# Reading a nanobody interface on a DUF448 protein

The surface this nanobody covers is a mostly helical patch of a bacterial DUF448 domain-containing protein. It mixes small alanines and larger hydrophobic side chains with arginines and acidic residues.

Target sequence: MSFARPSARAVHVPMRTCVGCRRRAPAAELLRVHRAGDGVLALGAGPGRGAWLCGEPSTLTCFDQAVRRRALARTLRAALSATELAELRATLEGRRLGGPTPEETKA

Starting nanobody: QVQLQESGGGLVQPGGSLRLSCAASGDTSGVYLVGWYRQSPGKQRELVATIDVIGSTNHVYSVKGRFTISRENAKNAWYLQMNSLKPEDTGVYYCHALEVTGDESWGQGTQVTVSS

Modelled complex:
């Protein structure tokens, strides 16, 4: 198996597809979900296959759509329990990709 | 295979309160997310609030601070407490469950009317 190499002549922005809504976007704008070495679902960088989701404000909508489409389990090649999905959902809700912090919301 | 039934709707004056209930029958062990949606005449059904199996909640901006989704300890019923009701909250409210299999279940809906 070989990978197609991107052009080295330009700054290539790696593109990924959100498994919920199917939009292509730069990987830097998306959240990555993967299976960590112990099989636990984790966010962020790491080895292996990842599933990509839109960042805020669409993150939870796209996560739920990925469940409806069975795309999350398929992409990660893992059966996911209700508790595992809810825990991942809670983690996604708590992460903010460049969004305001509590201190940024006081006026 | 989950079946949902809503109750608690009715006619209420602006500023009033209602509590909607959603009762589930069947096996709820696969349900990971429950939501309340509403549909006003001539509009599309819209999300109001969600609660997951570990109790984490989300509310859309237009109801934040006025509506609260909650869950019964036995995980067979869910509620939407609606306070400070406004005429724009009028519509049919639906309970929705999303299972880990991707299966979705909807209730039949309960009418909420906010009018003088």
């Amino acid at each position: 198996m070989s990978f197609a190499r991107p052009s080295a002549r330009a700054v290539h922005v790696p593109m990924r597809t959100c498994v919920g809504c199917r939009r292509r976007a730069p990987a830097a704008e998306l959240l990555r979900v993967h299976r960590a070495g112990d099989g636990v679902l984790a966010l962020g960088a790491g080895p292996g296959r990842g599933a990509w989701l839109c960042g805020e404000p669409s993150t939870l909508t796209c996560f739920d759509q990925a469940v409806r489409r069975r795309a999350l389990a398929r992409t990660l090649r893992a059966a996911l329990s209700a508790t595992e999905l809810a825990e991942l959902r809670a983690t996604l809700e708590g992460r903010r990709l460049g969004g305001p912090t509590p201190e940024e919301t006081k006026a | 295979q989950v079946q949902l039934q809503e109750s608690g709707g009715g006619l209420v004056q602006p500023g009033g309160s209602l509590r909607l209930s959603c009762a589930a029958s069947g096996d709820t062990s696969g349900v990971y997310l429950v939501g309340w949606y509403r549909q006003s005449p001539g509009k599309q059904r819209e999300l109001v609030a969600t609660i997951d199996v570990i109790g984490s909640t989300n509310h859309v901006y237009s109801v934040k601070g006025r509506f609260t989704i909650s869950r019964e300890n036995a995980k067979n019923a869910w509620y939407l407490q609606m306070n400070s009701l406004k005429p724009e909250d009028t519509g049919v409210y639906y309970c929705h469950a999303l299972e880990v299999t991707g299966d979705e279940s909807w209730g039949q809906g309960t009418q909420v009317t906010v009018s003088s």

Nothing here is measured in a lab: structures and outcomes alike are computed. Numbering runs sequentially along each chain, without an antibody scheme.

At the start, the binder's CDR1 loop sets Y32 against target F63, V67, L85 and R89, with a hydrogen bond to D64. CDR2 rests on target A86 and reaches E93, while CDR3 covers target V67, R68, A82 and L85. Each variant mutates the binder and is compared with the best design so far.

## 1. What's the effect of I54W on binding?

Prediction: negative. In CDR2, I54 lies against target A86. With tryptophan there, the nanobody has no reliably modelled position on the target. An alanine on a helix offers a shallow surface, and the large, rigid ring may not fit against it. We keep the starting design.

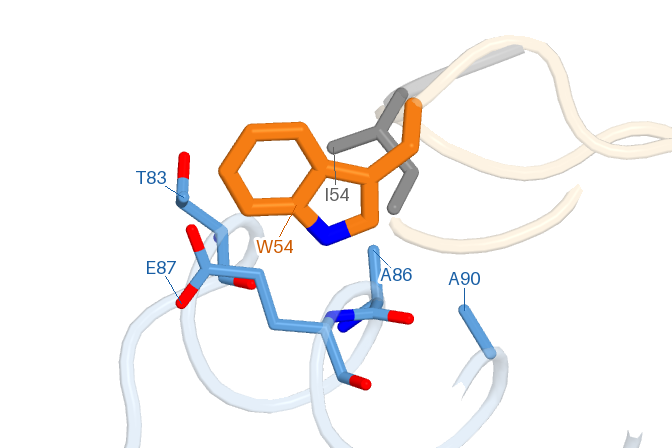
I54W laid onto the earlier design's pose near target T83, A86, E87 and A90, with the old side chain gray, the new one orange and target residues blue. Dashes in these pictures mark polar contacts in a single prediction; the text goes by what most predictions agree on, which may be fewer bonds.

## 2. Does V31I + G102L + E104S disrupt association with the target?

Prediction: yes, association is disrupted. V31 in CDR1 only grazes target A82, as G102 in CDR3 does target V67 and R68. The binder's E104 forms a salt bridge with target R68, which serine cannot replace. The variant's pose is uncertain, and either the lost charge or the added bulk could be responsible.

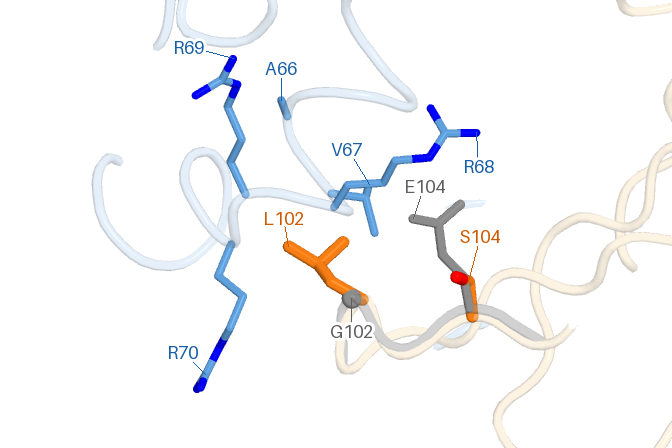
G102L and E104S laid onto the earlier design's pose, beside target V67, R68 and R70.

## 3. Would T50Y be a step backward for this binder?

Prediction: no, more like standing still. T50 in CDR2 hardly reaches target R89. The longer tyrosine lies against that arginine and hydrogen-bonds to it, a natural pairing for an aromatic ring with a hydroxyl. The new contacts don't explain the lack of gain, and the mutation is not kept.

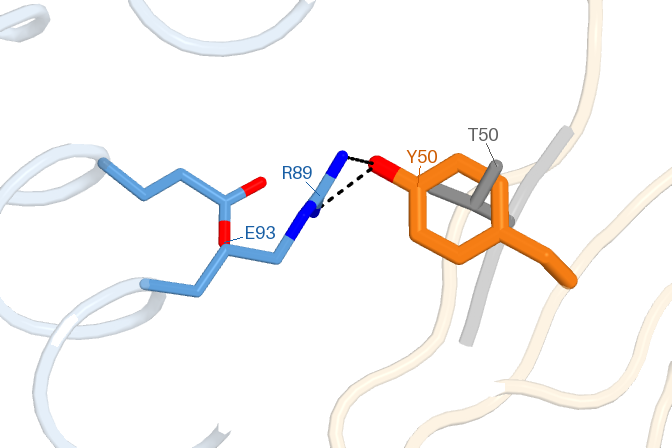
T50Y with target R89 and E93.

## 4. Does G30Y + L98Y help or hurt?

Prediction: it hurts. G30 in CDR1 skims target A82, while L98 in CDR3 rests on target V67 and R68. With both tyrosines, no convincing complex emerges. Replacing glycine could restrict the loop, or either ring could crowd the interface; this pair cannot tell us which.

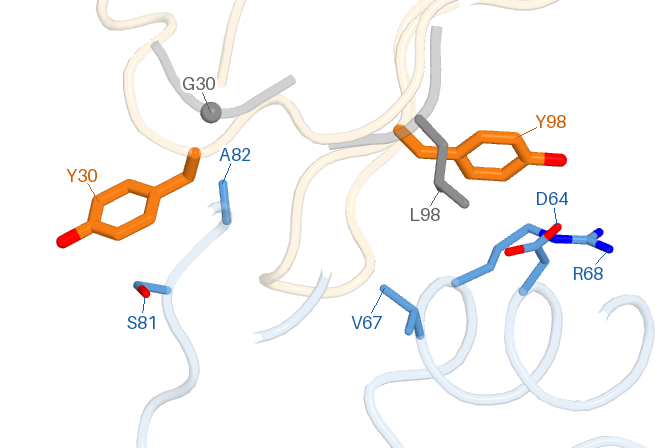
L98Y and G30Y with target D64, V67, R68, S81 and A82.

## 5. Is T101G deleterious to binding?

Prediction: no, it is neutral. T101 in CDR3 makes only glancing contact with target R70, and glycine forms a backbone hydrogen bond to it. Such a bond needs no side chain, which suggests the threonine's own contributes little. The starting design stays.

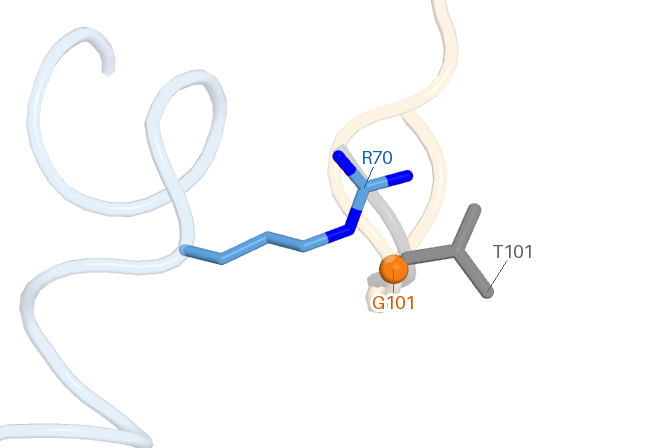
T101G beside target R70.

## 6. How would you describe the impact of V31W + I54K + S56R?

Prediction: negligible, most likely. In CDR1, W31 brushes target A82 just as valine does. In CDR2, K54 exchanges isoleucine's contact with target A86 for a salt bridge to E87. R56 gives up serine's hydrogen bond to target E93, also pairs with E87, and leans on A90. The positive charges suit that glutamate, but gains and losses may cancel. None is carried forward.

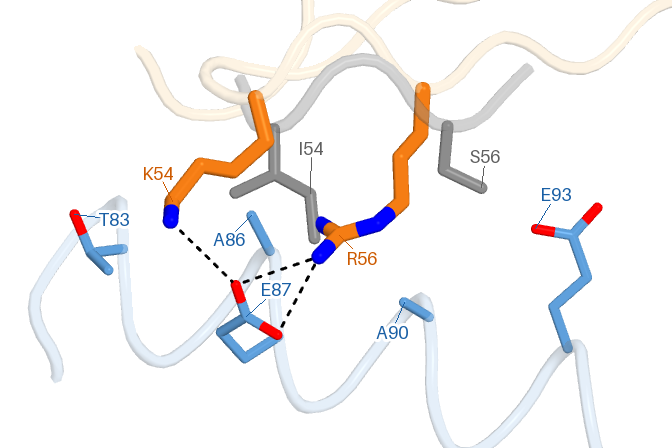
I54K and S56R with target A86, E87, A90 and E93.

## 7. What does L33M + L98T do to binding?

Prediction: neutral. L33 in CDR1 touches target D64 and R89, whereas methionine retains only R89. In CDR3, the shorter T98 lets go of target V67 and R68, and the binder's Y32 also loses its hydrogen bond to target D64. These contacts appear dispensable here, though nothing is gained and the starting design remains.

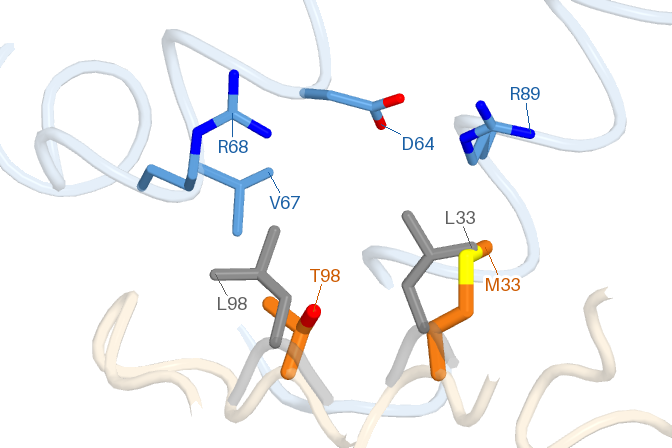
L98T and L33M with target D64, V67, R68 and R89.

## 8. Does S56Y + V100L disrupt the association?

Prediction: yes, it is disrupted. S56 in CDR2 hydrogen-bonds to target E93, and V100 in CDR3 nestles against target A82 and L85. Both replacements are larger, and the variant cannot be placed with confidence. Leucine may overfill a spot that suits valine, but the tyrosine could equally be the cause.

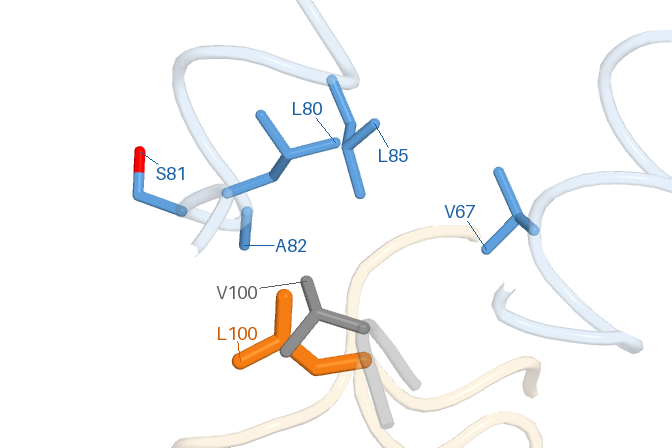
V100L among target V67, L80, S81, A82 and L85.

## 9. Would Y32V + V100E + T101I be a step backward?

Prediction: yes, binding worsens. Valine at CDR1 position 32 lacks tyrosine's reach across target F63, V67, L85 and R89, and its hydroxyl for D64. In CDR3, V100E puts a charge where valine meets nonpolar target A82 and L85, while T101I alters a marginal contact with target R70. No dependable pose remains, plausibly because the hydrophobic center is disturbed.

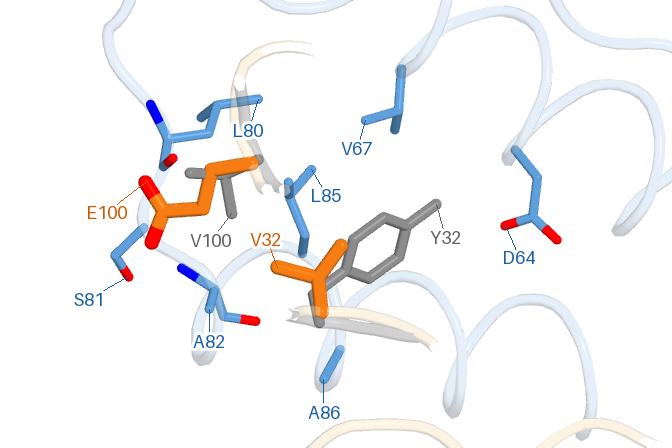
Y32V and V100E laid onto the earlier design's pose, near target D64, V67, A82 and L85.

## 10. Does G30S + Y32N help or hurt?

Prediction: it hurts. Both mutations are in CDR1, where G30 has only a faint contact with target A82. Asparagine can hydrogen-bond, but it is too short and polar to cover target F63, V67 and L85 as Y32 does. The binding geometry becomes uncertain. Losing the ring is the likelier cause, although it is not tested alone.

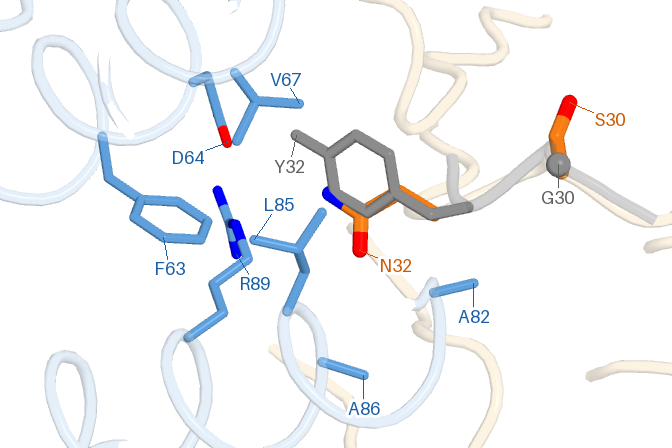
Y32N and G30S with target F63, D64, V67, A82, L85 and R89.

## 11. Is T50D + N58I + V100E deleterious to binding?

Prediction: yes, deleterious. The CDR2 residues are peripheral, with T50 just reaching target R89 and N58 just reaching target L60 and E93. V100E again brings an acid to target A82 and L85, and again the complex is poorly defined. Burying a charge is costly, which makes V100E a suspect, though its companions may contribute.

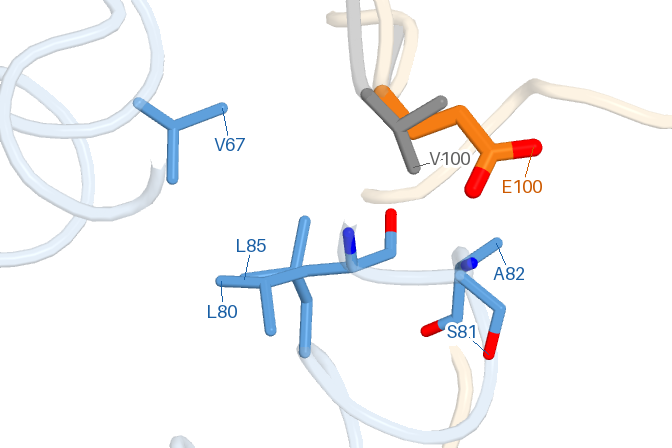
V100E laid onto the earlier design's pose, among target V67, L80, S81, A82 and L85.

## 12. How would you describe the impact of S29L + I54F?

Prediction: negative, most likely. S29 in CDR1 sits at the fringe of target A82, and I54 in CDR2 rests on target A86. The variant finds no settled placement. Together with I54W and the tolerated lysine variant, this suggests position 54 accepts a flexible chain more readily than a ring, though S29L clouds the comparison.

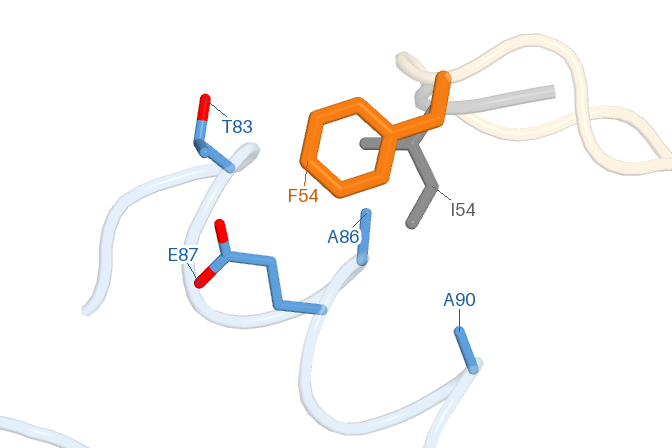
I54F with target T83, A86, E87 and A90.

## 13. What's the effect of T28I + N58K?

Prediction: positive. Position 28 in CDR1 makes no lasting contact with the target before or after. In CDR2, N58 is barely within reach of target L60 and E93, but lysine lays its carbon chain against L60 and forms a salt bridge with E93. That match probably explains the gain, though T28I could act indirectly. Both mutations enter the best design so far.

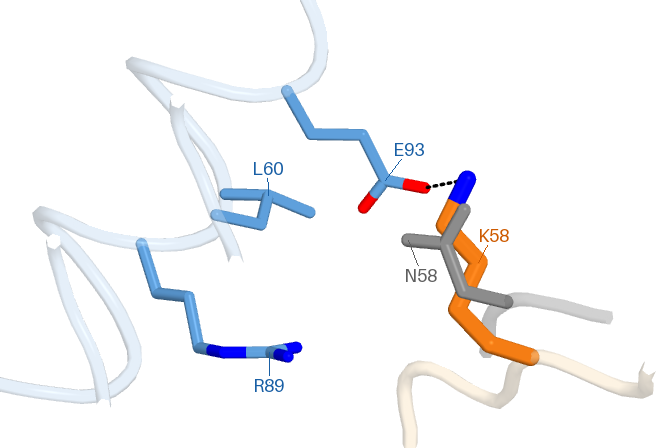
N58K with target L60, R89 and E93.

## 14. Does L98F disrupt association with the target?

Prediction: no, association is promoted. In CDR3, phenylalanine keeps leucine's contacts with target V67 and R68 and extends to D64. Elsewhere in the binder, I54 gains contact with target E87, while Y32 loses its hydrogen bond to target D64. The flat ring may cover this stretch of helix more fully than leucine. L98F is carried forward.

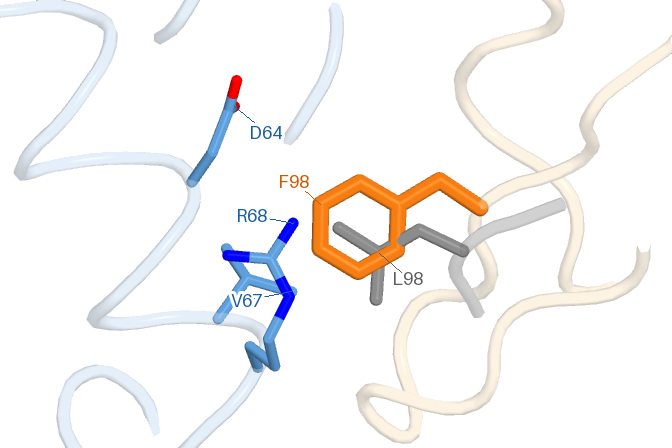
L98F against target D64, V67 and R68.

## 15. Would V53I + S56V + G102K be a step backward?

Prediction: yes, binding worsens sharply. In CDR2, V53 sits against target A82, and S56 by now has no persistent contact. G102 in CDR3 lightly touches target V67 and R68. The variant has no trustworthy pose. Isoleucine might crowd the alanine, or lysine might be repelled by the arginine, but the causes cannot be separated.

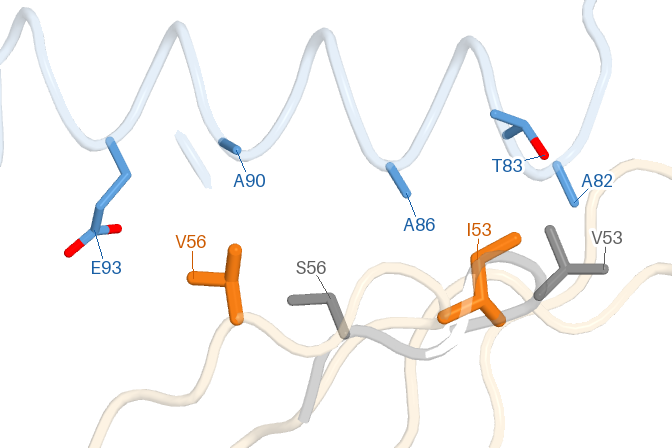
V53I and S56V with target A82, T83, A86, A90 and E93.

## 16. Does D52T + S56D + F98G help or hurt?

Prediction: it helps. In CDR2, T52 keeps aspartate's contact with target A86, and D56 grazes target A90 where serine has no stable partner. In CDR3, G98 surrenders the ring's contacts with target D64, V67 and R68. The binder's Y32 regains its hydrogen bond to target D64, while E104 loses its salt bridge to target R68.

An uncharged threonine may suit the alanine better, and glycine may let CDR3 resettle. Still, the contacts don't readily explain the gain, and no single mutation can be credited. All three are kept.

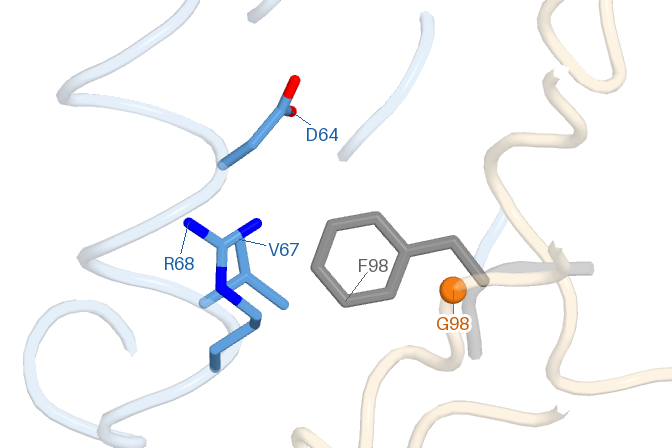
F98G beside target D64, V67 and R68.

## What this target wants

The best design overall carries T28I + D52T + S56D + N58K + L98G. Its modelled interface is confident, and its predicted binding is far better than the start's.

Final nanobody: QVQLQESGGGLVQPGGSLRLSCAASGDISGVYLVGWYRQSPGKQRELVATITVIGDTKHVYSVKGRFTISRENAKNAWYLQMNSLKPEDTGVYYCHAGEVTGDESWGQGTQVTVSS

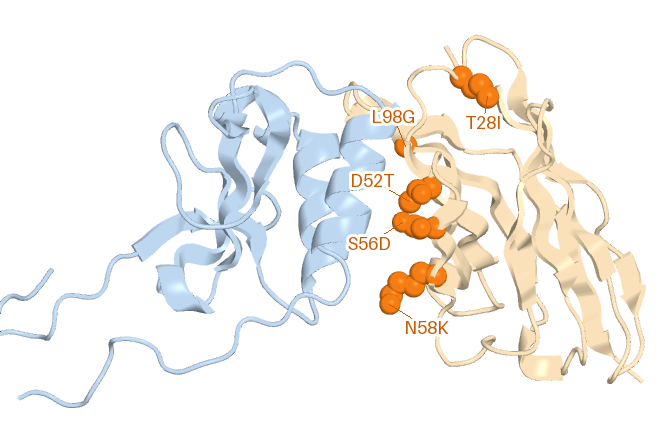
The whole final complex, with the target pale blue, the binder pale orange and side chains that differ from the start as orange spheres.

The predictions favor a hydrophobic center with tyrosine at binder position 32, covering target V67, A82 and L85 and hydrogen-bonding to D64. Compact side chains surround it: V100 on target S81, A82 and L85, V53 on A82, T52 on A86, and I54 on A86 and E87. The binder's L33 rests on target R89.

At the rim, they favor polar partners for the target's arginines. The binder's D103 forms a salt bridge with target R70, the backbone of T101 hydrogen-bonds to it, and E104 lies against target R68. Lysine at binder position 58 comes with a predicted gain, although its contacts are not prominent in the final complex. Position 98 has no single requirement, since phenylalanine and glycine each appear in an improved design.

The predictions argue against rings at binder position 54, smaller residues at 32, and extra bulk or an acid at 100. Of these, only I54W is tested alone, so the rest are inferences from combined mutations.